# Designing a minibinder against a hemerythrin domain protein

The target is a hemerythrin domain-containing protein from Myxococcota, and the sequence used may be just one of its domains. The site is mostly helical, with some loop residues, and mixes nonpolar, aromatic and charged side chains.

Target sequence: MHRSGPGRILVELEAQHAELRKMMDRCEESIDELEQGRIDVADIARETARLRLAFTAHNTFEEQSLRPILLANDAFGIVRCDRMIEDHIAEHRELRERMQAATDSTAHLRDVIETLRAHLDAEERYLLTAKVLRAHAVGE

Starting minibinder, 65 residues: MSKKLSPSWIYMLAVNLYPHVDEEDKEKIKKLIKEYESIDDDDKSAKAKVFDKMAELQDEIQDSQ

Here is the predicted structure of the unmutated complex.
């Protein structure tokens, strides 16, 4: 059951995105409640830390799972595929660092969450398409 | 193109599209990558416009399916 056919990586990554979006929704709700005086900074810090931990785990799984697939799909031997992968990893690191640093301002935290949503949207739109993962799952 | 994304996502989009399109579209992808690489790294706005052209190509390919 847990080792199914092609596309398992896609299903897992999309499930992780859904979980992250739920956590981002809760963080945004908590920001609103903080600004209304209903909760305090410790509550936001706790939710942000949980989001950062989940994002970190997601980054690790995604980076490890997709590297061989992307390298195998590098038509014309675009050596740039390694650079593209390293740029993506650095983008993940920058987002994690911004989440850790965004404790001083609800505006900073909102901005980081907007950036994270755009990042997940771009992954689903440009990286996690079924064609790429289906093609490479078959080739494995 | 979202202001929250680096234009370098064009490589990710290209790698995802290239194996699954016909030769005419493969040439369009290669041309867009060359255009992107001809633009100064500091000119992020110009690079973002090339990313938008690649995204439009993706949309056109999907619509013709």

All structures and binding outcomes here are computed predictions, not measurements. Each trial makes one change to the working design, meaning the best binder so far, and is compared with it.

## Trial 1: L5M

Binder L5, in the N-terminal loop, becomes methionine. The starting design has no reliable placement on the target, so the leucine has no known partners. In the presence of L5M, predicted binding appears unaffected. M5 rests against target A122, but trading one nonpolar chain for another seems to add little. The change is not kept.

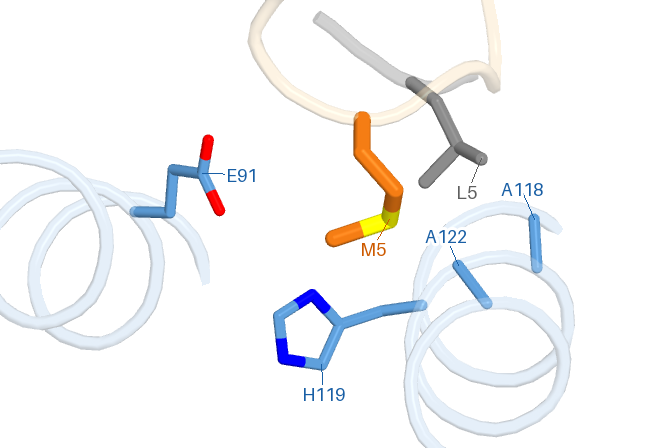
L5M with target E91, A118, H119 and A122, showing the old side chain in gray, the new one in orange and target residues in blue. Throughout, dashed lines are the polar contacts of just the one model drawn; the description keeps to bonds found in a majority of the models.

## Trial 2: K4I

Binder K4, in the same loop and also without assignable contacts, becomes the branched, nonpolar isoleucine. The K4I mutant is expected to bind much as the working design does. Its placement is still uncertain, so we learn little about this position, and lysine stays.

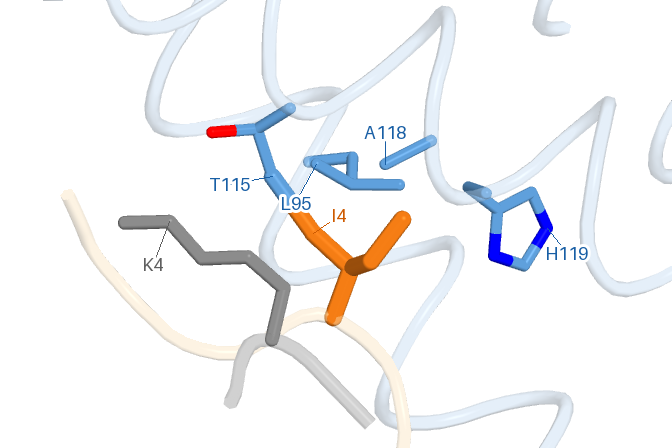
K4I with target L95, T115, A118 and H119, the old binder superimposed on the new pose.

## Trial 3: K30N

Binder K30, in helix 2, has no defined partners and becomes the shorter, neutral asparagine. If K30N is made, predicted binding is comparable. The binder still finds no definite position, and the change is set aside.

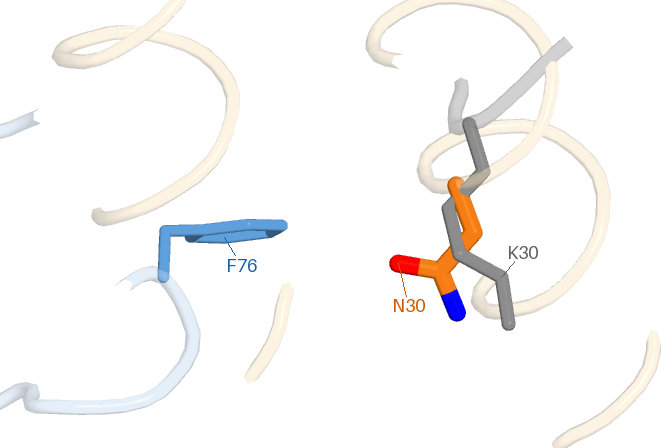
K30N with target F76.

## Trial 4: M12H

Binder M12, in helix 1, likewise has no contacts we can trust, and becomes histidine. The predicted outcome of M12H is a gain in binding. H12 packs against target M84 and H88 and hydrogen-bonds to H88. An imidazole offers both a flat packing surface and polar nitrogens, a combination that plausibly helps settle the helix on this mixed patch. M12H enters the working design.

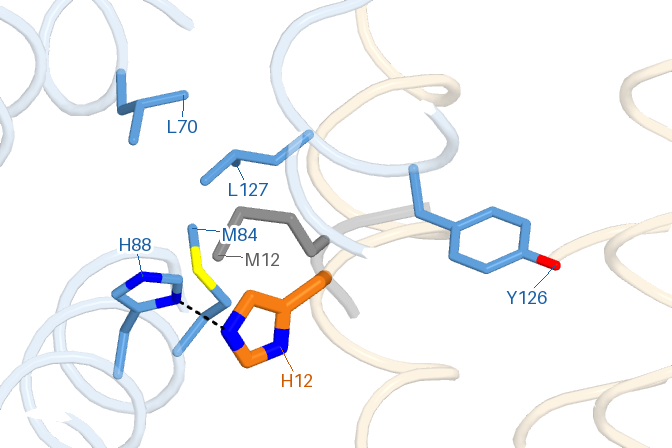
M12H with target L70, M84, H88, Y126 and L127.

## Trial 5: K34L

Binder K34, in helix 2, lies against target I78 and becomes leucine. With K34L present, modelled binding appears unchanged. L34 only grazes target R80, so the added hydrophobicity apparently finds little to cover. Lysine is retained.

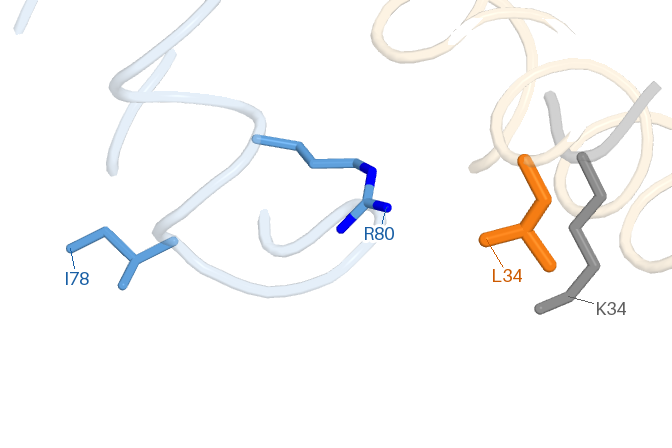
K34L with target I78 and R80.

## Trial 6: Q58F

Binder Q58, in helix 3, brushes target R125, Y126 and T129, and becomes phenylalanine. The Q58F mutant is predicted to bind more avidly than the working design. F58 packs against target Y126, while binder F51 loses its contact with that tyrosine and binder N16 gains a hydrogen bond to its backbone. Ring-to-ring packing probably serves better than the glancing touch of an amide, though the new hydrogen bond may contribute. Q58F is carried forward.

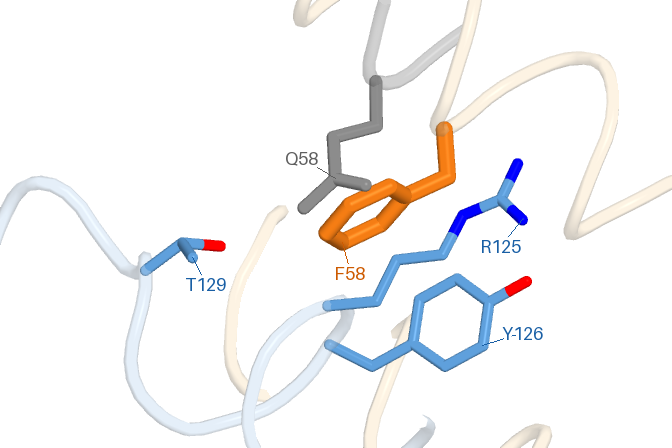
Q58F with target R125, Y126 and T129.

## Trial 7: Y18F

Binder Y18, in helix 1, packs against target loop residues A75 and F76, and the change removes its hydroxyl. If Y18F is made, binding is likely to be comparable. F18 keeps the same partners, although binder Y11 loses its packing against target R83. The hydroxyl seems dispensable, but removing it offers no advantage, so tyrosine stays.

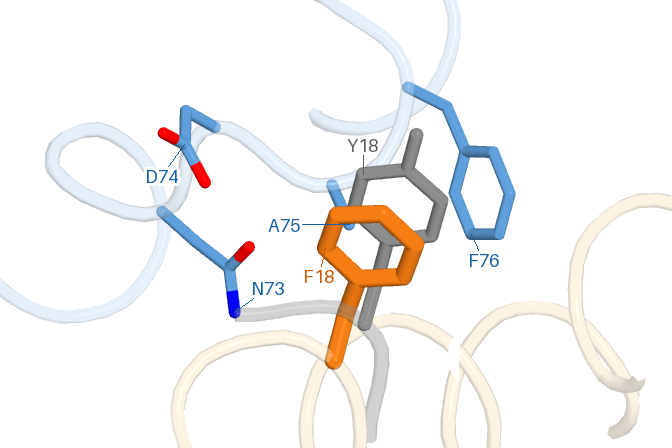
Y18F with target N73, D74, A75 and F76.

## Trial 8: V15F

Binder V15, in helix 1, contacts target C81 and M84 and becomes the much larger phenylalanine. The computed outcome of V15F is stronger binding. F15 keeps both partners and also reaches target L70, N73 and H136. The ring likely fills a partly hydrophobic hollow that valine leaves underoccupied, burying more nonpolar surface. V15F joins the working design.

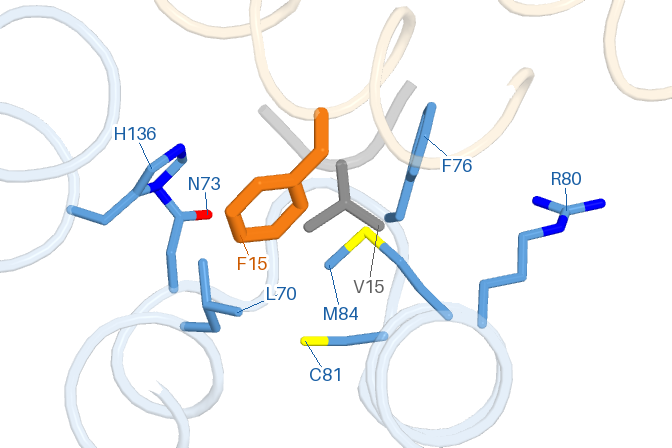
V15F with target L70, N73, F76, R80, C81, M84 and H136.

## Trial 9: P19N

Binder P19, in the loop after helix 1, lightly touches target N73 and H136 and becomes asparagine. In the presence of P19N, predicted binding appears unaffected. N19 skims target N73 and A75, which suggests a rim position where neither side chain contributes much. Proline remains.

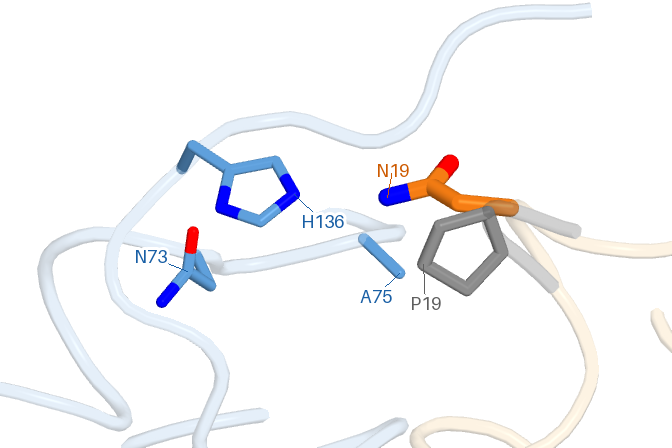
P19N with target N73, A75 and H136.

## Trial 10: K34D

Binder K34 in helix 2, which now has no persistent target contact, becomes aspartate, reversing its charge. The K34D mutant is expected to bind about as well as the working design. D34 forms a salt bridge with target R80, but a surface ion pair often barely repays the cost of displacing water. Lysine, leucine and aspartate all seem acceptable here, and the change is not adopted.

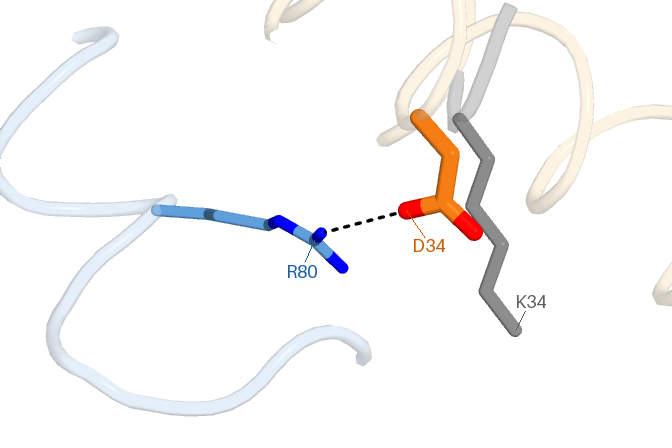
K34D with target R80.

## Trial 11: F51L

Binder F51, in helix 3, no longer contacts the target consistently and becomes the smaller leucine. If F51L is made, predicted binding is better. L51 makes no regular contact either. Elsewhere, binder L5 gains packing against target A118, while binder Y11 and I33 lose theirs against target R80. Direct contacts do not explain the gain, though altered packing within the binder might adjust how it sits. F51L is carried forward.

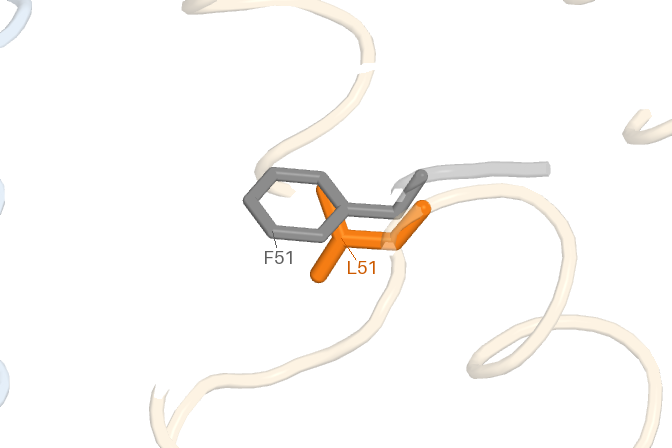
F51L, with no target residue close enough to draw.

## Trial 12: H12E

Binder H12, in helix 1, packs against target M84, H88 and L127 and hydrogen-bonds to H88. It becomes glutamate. The predicted outcome of H12E is a large loss of binding. E12 keeps the M84 contact and a hydrogen bond to H88, but no longer packs against H88 or L127, and binder N16 loses its hydrogen bond to target K131. Hydrogen bonding to H88 thus seems insufficient: glutamate lacks the ring, and its charge is probably costly to bury. Histidine stays.

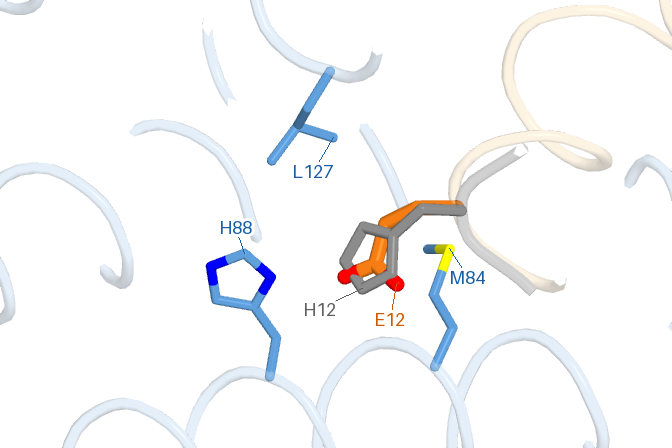
H12E with target M84, H88 and L127.

## Trial 13: K4E

Binder loop residue K4 now forms salt bridges with target D111 and E114 and packs along E114, T115 and A118. It becomes glutamate. With K4E present, modelled binding appears sharply diminished. E4 holds no lasting contact, binder L5 leaves target A118, and binder N16 switches its hydrogen bond from target K131 to T129. The acidic patch likely repels the new carboxylate. The neutral result for K4I is compatible with this, since that design had no settled interface to lose. Lysine is kept.

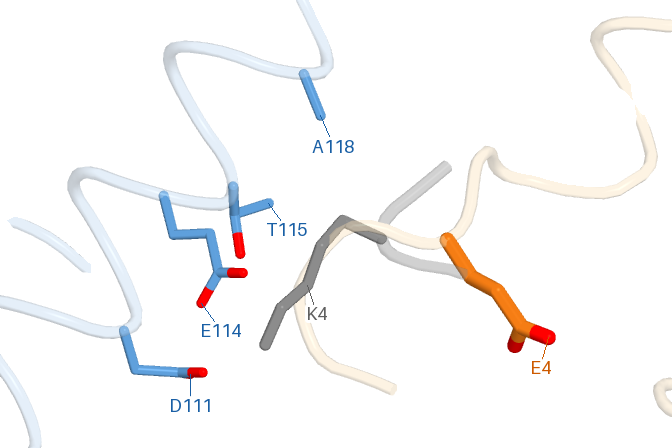
K4E with target D111, E114, T115 and A118.

## Trial 14: L13Q

Binder L13, in helix 1, packs against target Y126 and becomes the polar glutamine. The L13Q mutant is predicted to bind far less avidly than the working design, and can no longer be placed reliably. An amide is probably a poor substitute for leucine's nonpolar surface beside the tyrosine ring. The change is rejected.

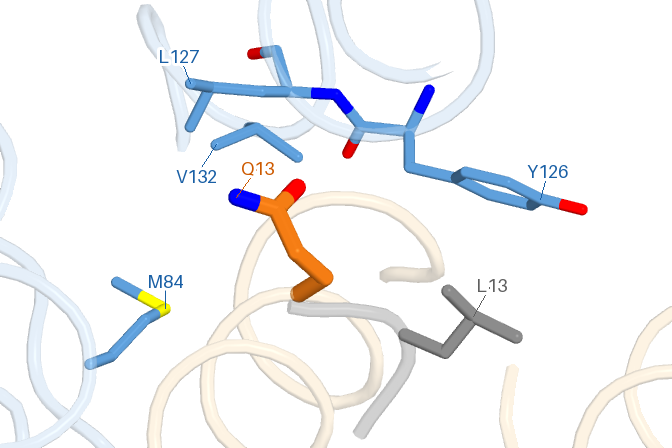
L13Q with target M84, Y126, L127 and V132, the variant superimposed on the earlier design's pose.

## Trial 15: K30R

Binder K30, in helix 2, has no stable target partner and becomes arginine, preserving its charge. If K30R is made, binding is likely to be poorer. R30 finds no partner either, while binder Y11 gains packing against target R80 and binder L5 loses it against A118. These shifts partly reverse those seen with F51L, but the cause is unclear. Lysine remains.

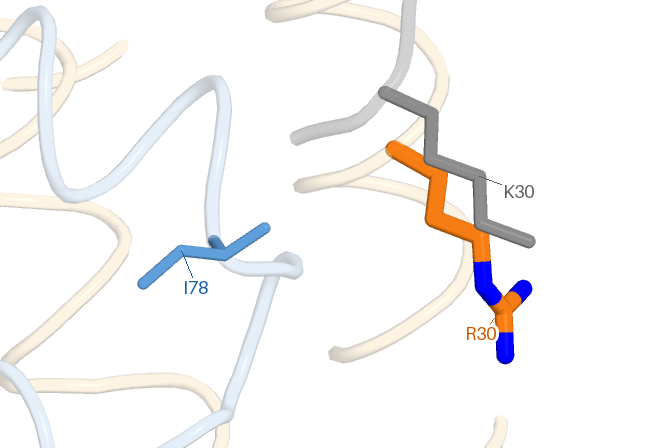
K30R with target I78.

## Trial 16: K26N

Binder K26, also in helix 2 and without a consistent target contact, becomes asparagine. The computed outcome of K26N is a large loss of binding, and the binder's position becomes uncertain. No direct contact accounts for this. Asparagine favors helices less than lysine does, so the fold may suffer. The change is discarded.

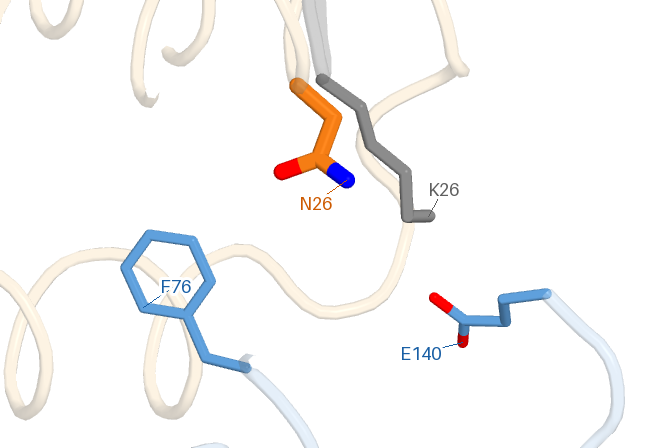
K26N with target F76 and E140, the variant overlaid on the earlier design's pose.

## Trial 17: I33N

Binder I33, in helix 2, has no sustained target contact at this stage and becomes asparagine. In the presence of I33N, predicted binding appears greatly diminished, and no dependable placement remains. Target contacts do not explain the loss, but isoleucine may provide internal packing that a small polar residue cannot. Isoleucine stays.

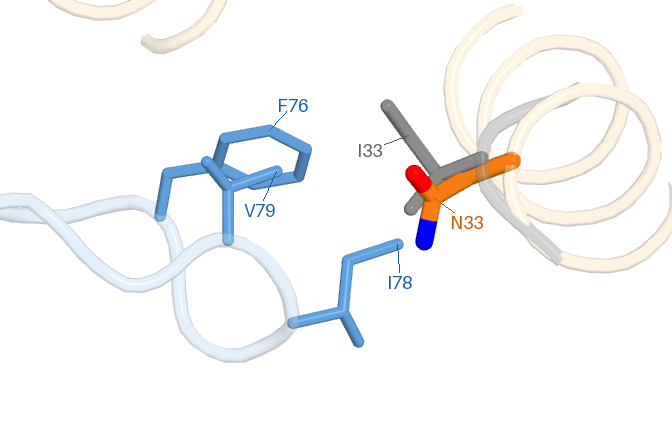
I33N with target F76, I78 and V79, the variant overlaid on the earlier design's pose.

## The design carrying M12H/V15F/F51L/Q58F

The best design overall is the one reached in trial 11. It has a confidently modelled interface and is predicted to bind far better than the start.

Final sequence: MSKKLSPSWIYHLAFNLYPHVDEEDKEKIKKLIKEYESIDDDDKSAKAKVLDKMAELFDEIQDSQ

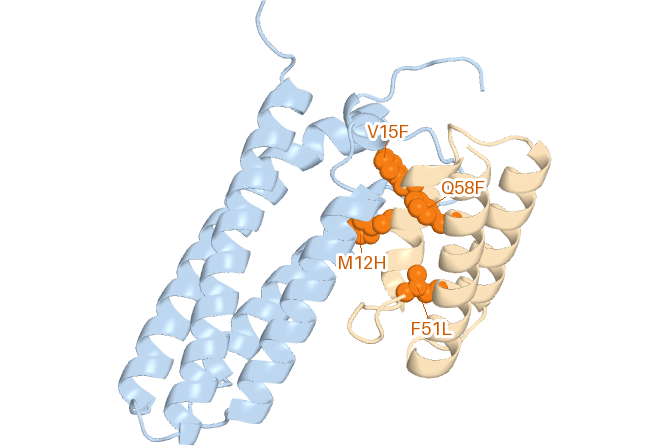
The whole final complex, with the target in pale blue, the binder in pale orange and side chains that differ from the start as orange spheres.

## What this target wants from a binder

The predictions favor an interface centered on binder helix 1. Position 12 suits histidine, which combines ring packing with a hydrogen bond to target H88. Position 15 suits a large aromatic beside target L70, C81 and M84, and position 18 accepts either tyrosine or phenylalanine against target F76. Target Y126 favors nonpolar neighbors, with leucine at binder position 13 and phenylalanine at 58. At position 4, the favored residue is a lysine facing target D111 and E114.

Other modelled contacts were never tested by substitution. Binder W9 packs against target H88, A122, E123 and Y126 and hydrogen-bonds to E91, while binder N16 hydrogen-bonds to target K131 and the Y126 backbone. Binder E37 and D59 form salt bridges with target R83 and R125, respectively.

The predictions argue against glutamate at binder positions 4 and 12 and glutamine at 13, and show little to gain from the changes tried at 19 and 34. Residues without direct contacts also need care: leucine is favored over phenylalanine at 51, while arginine at 30 and especially asparagine at 26 or 33 are best avoided.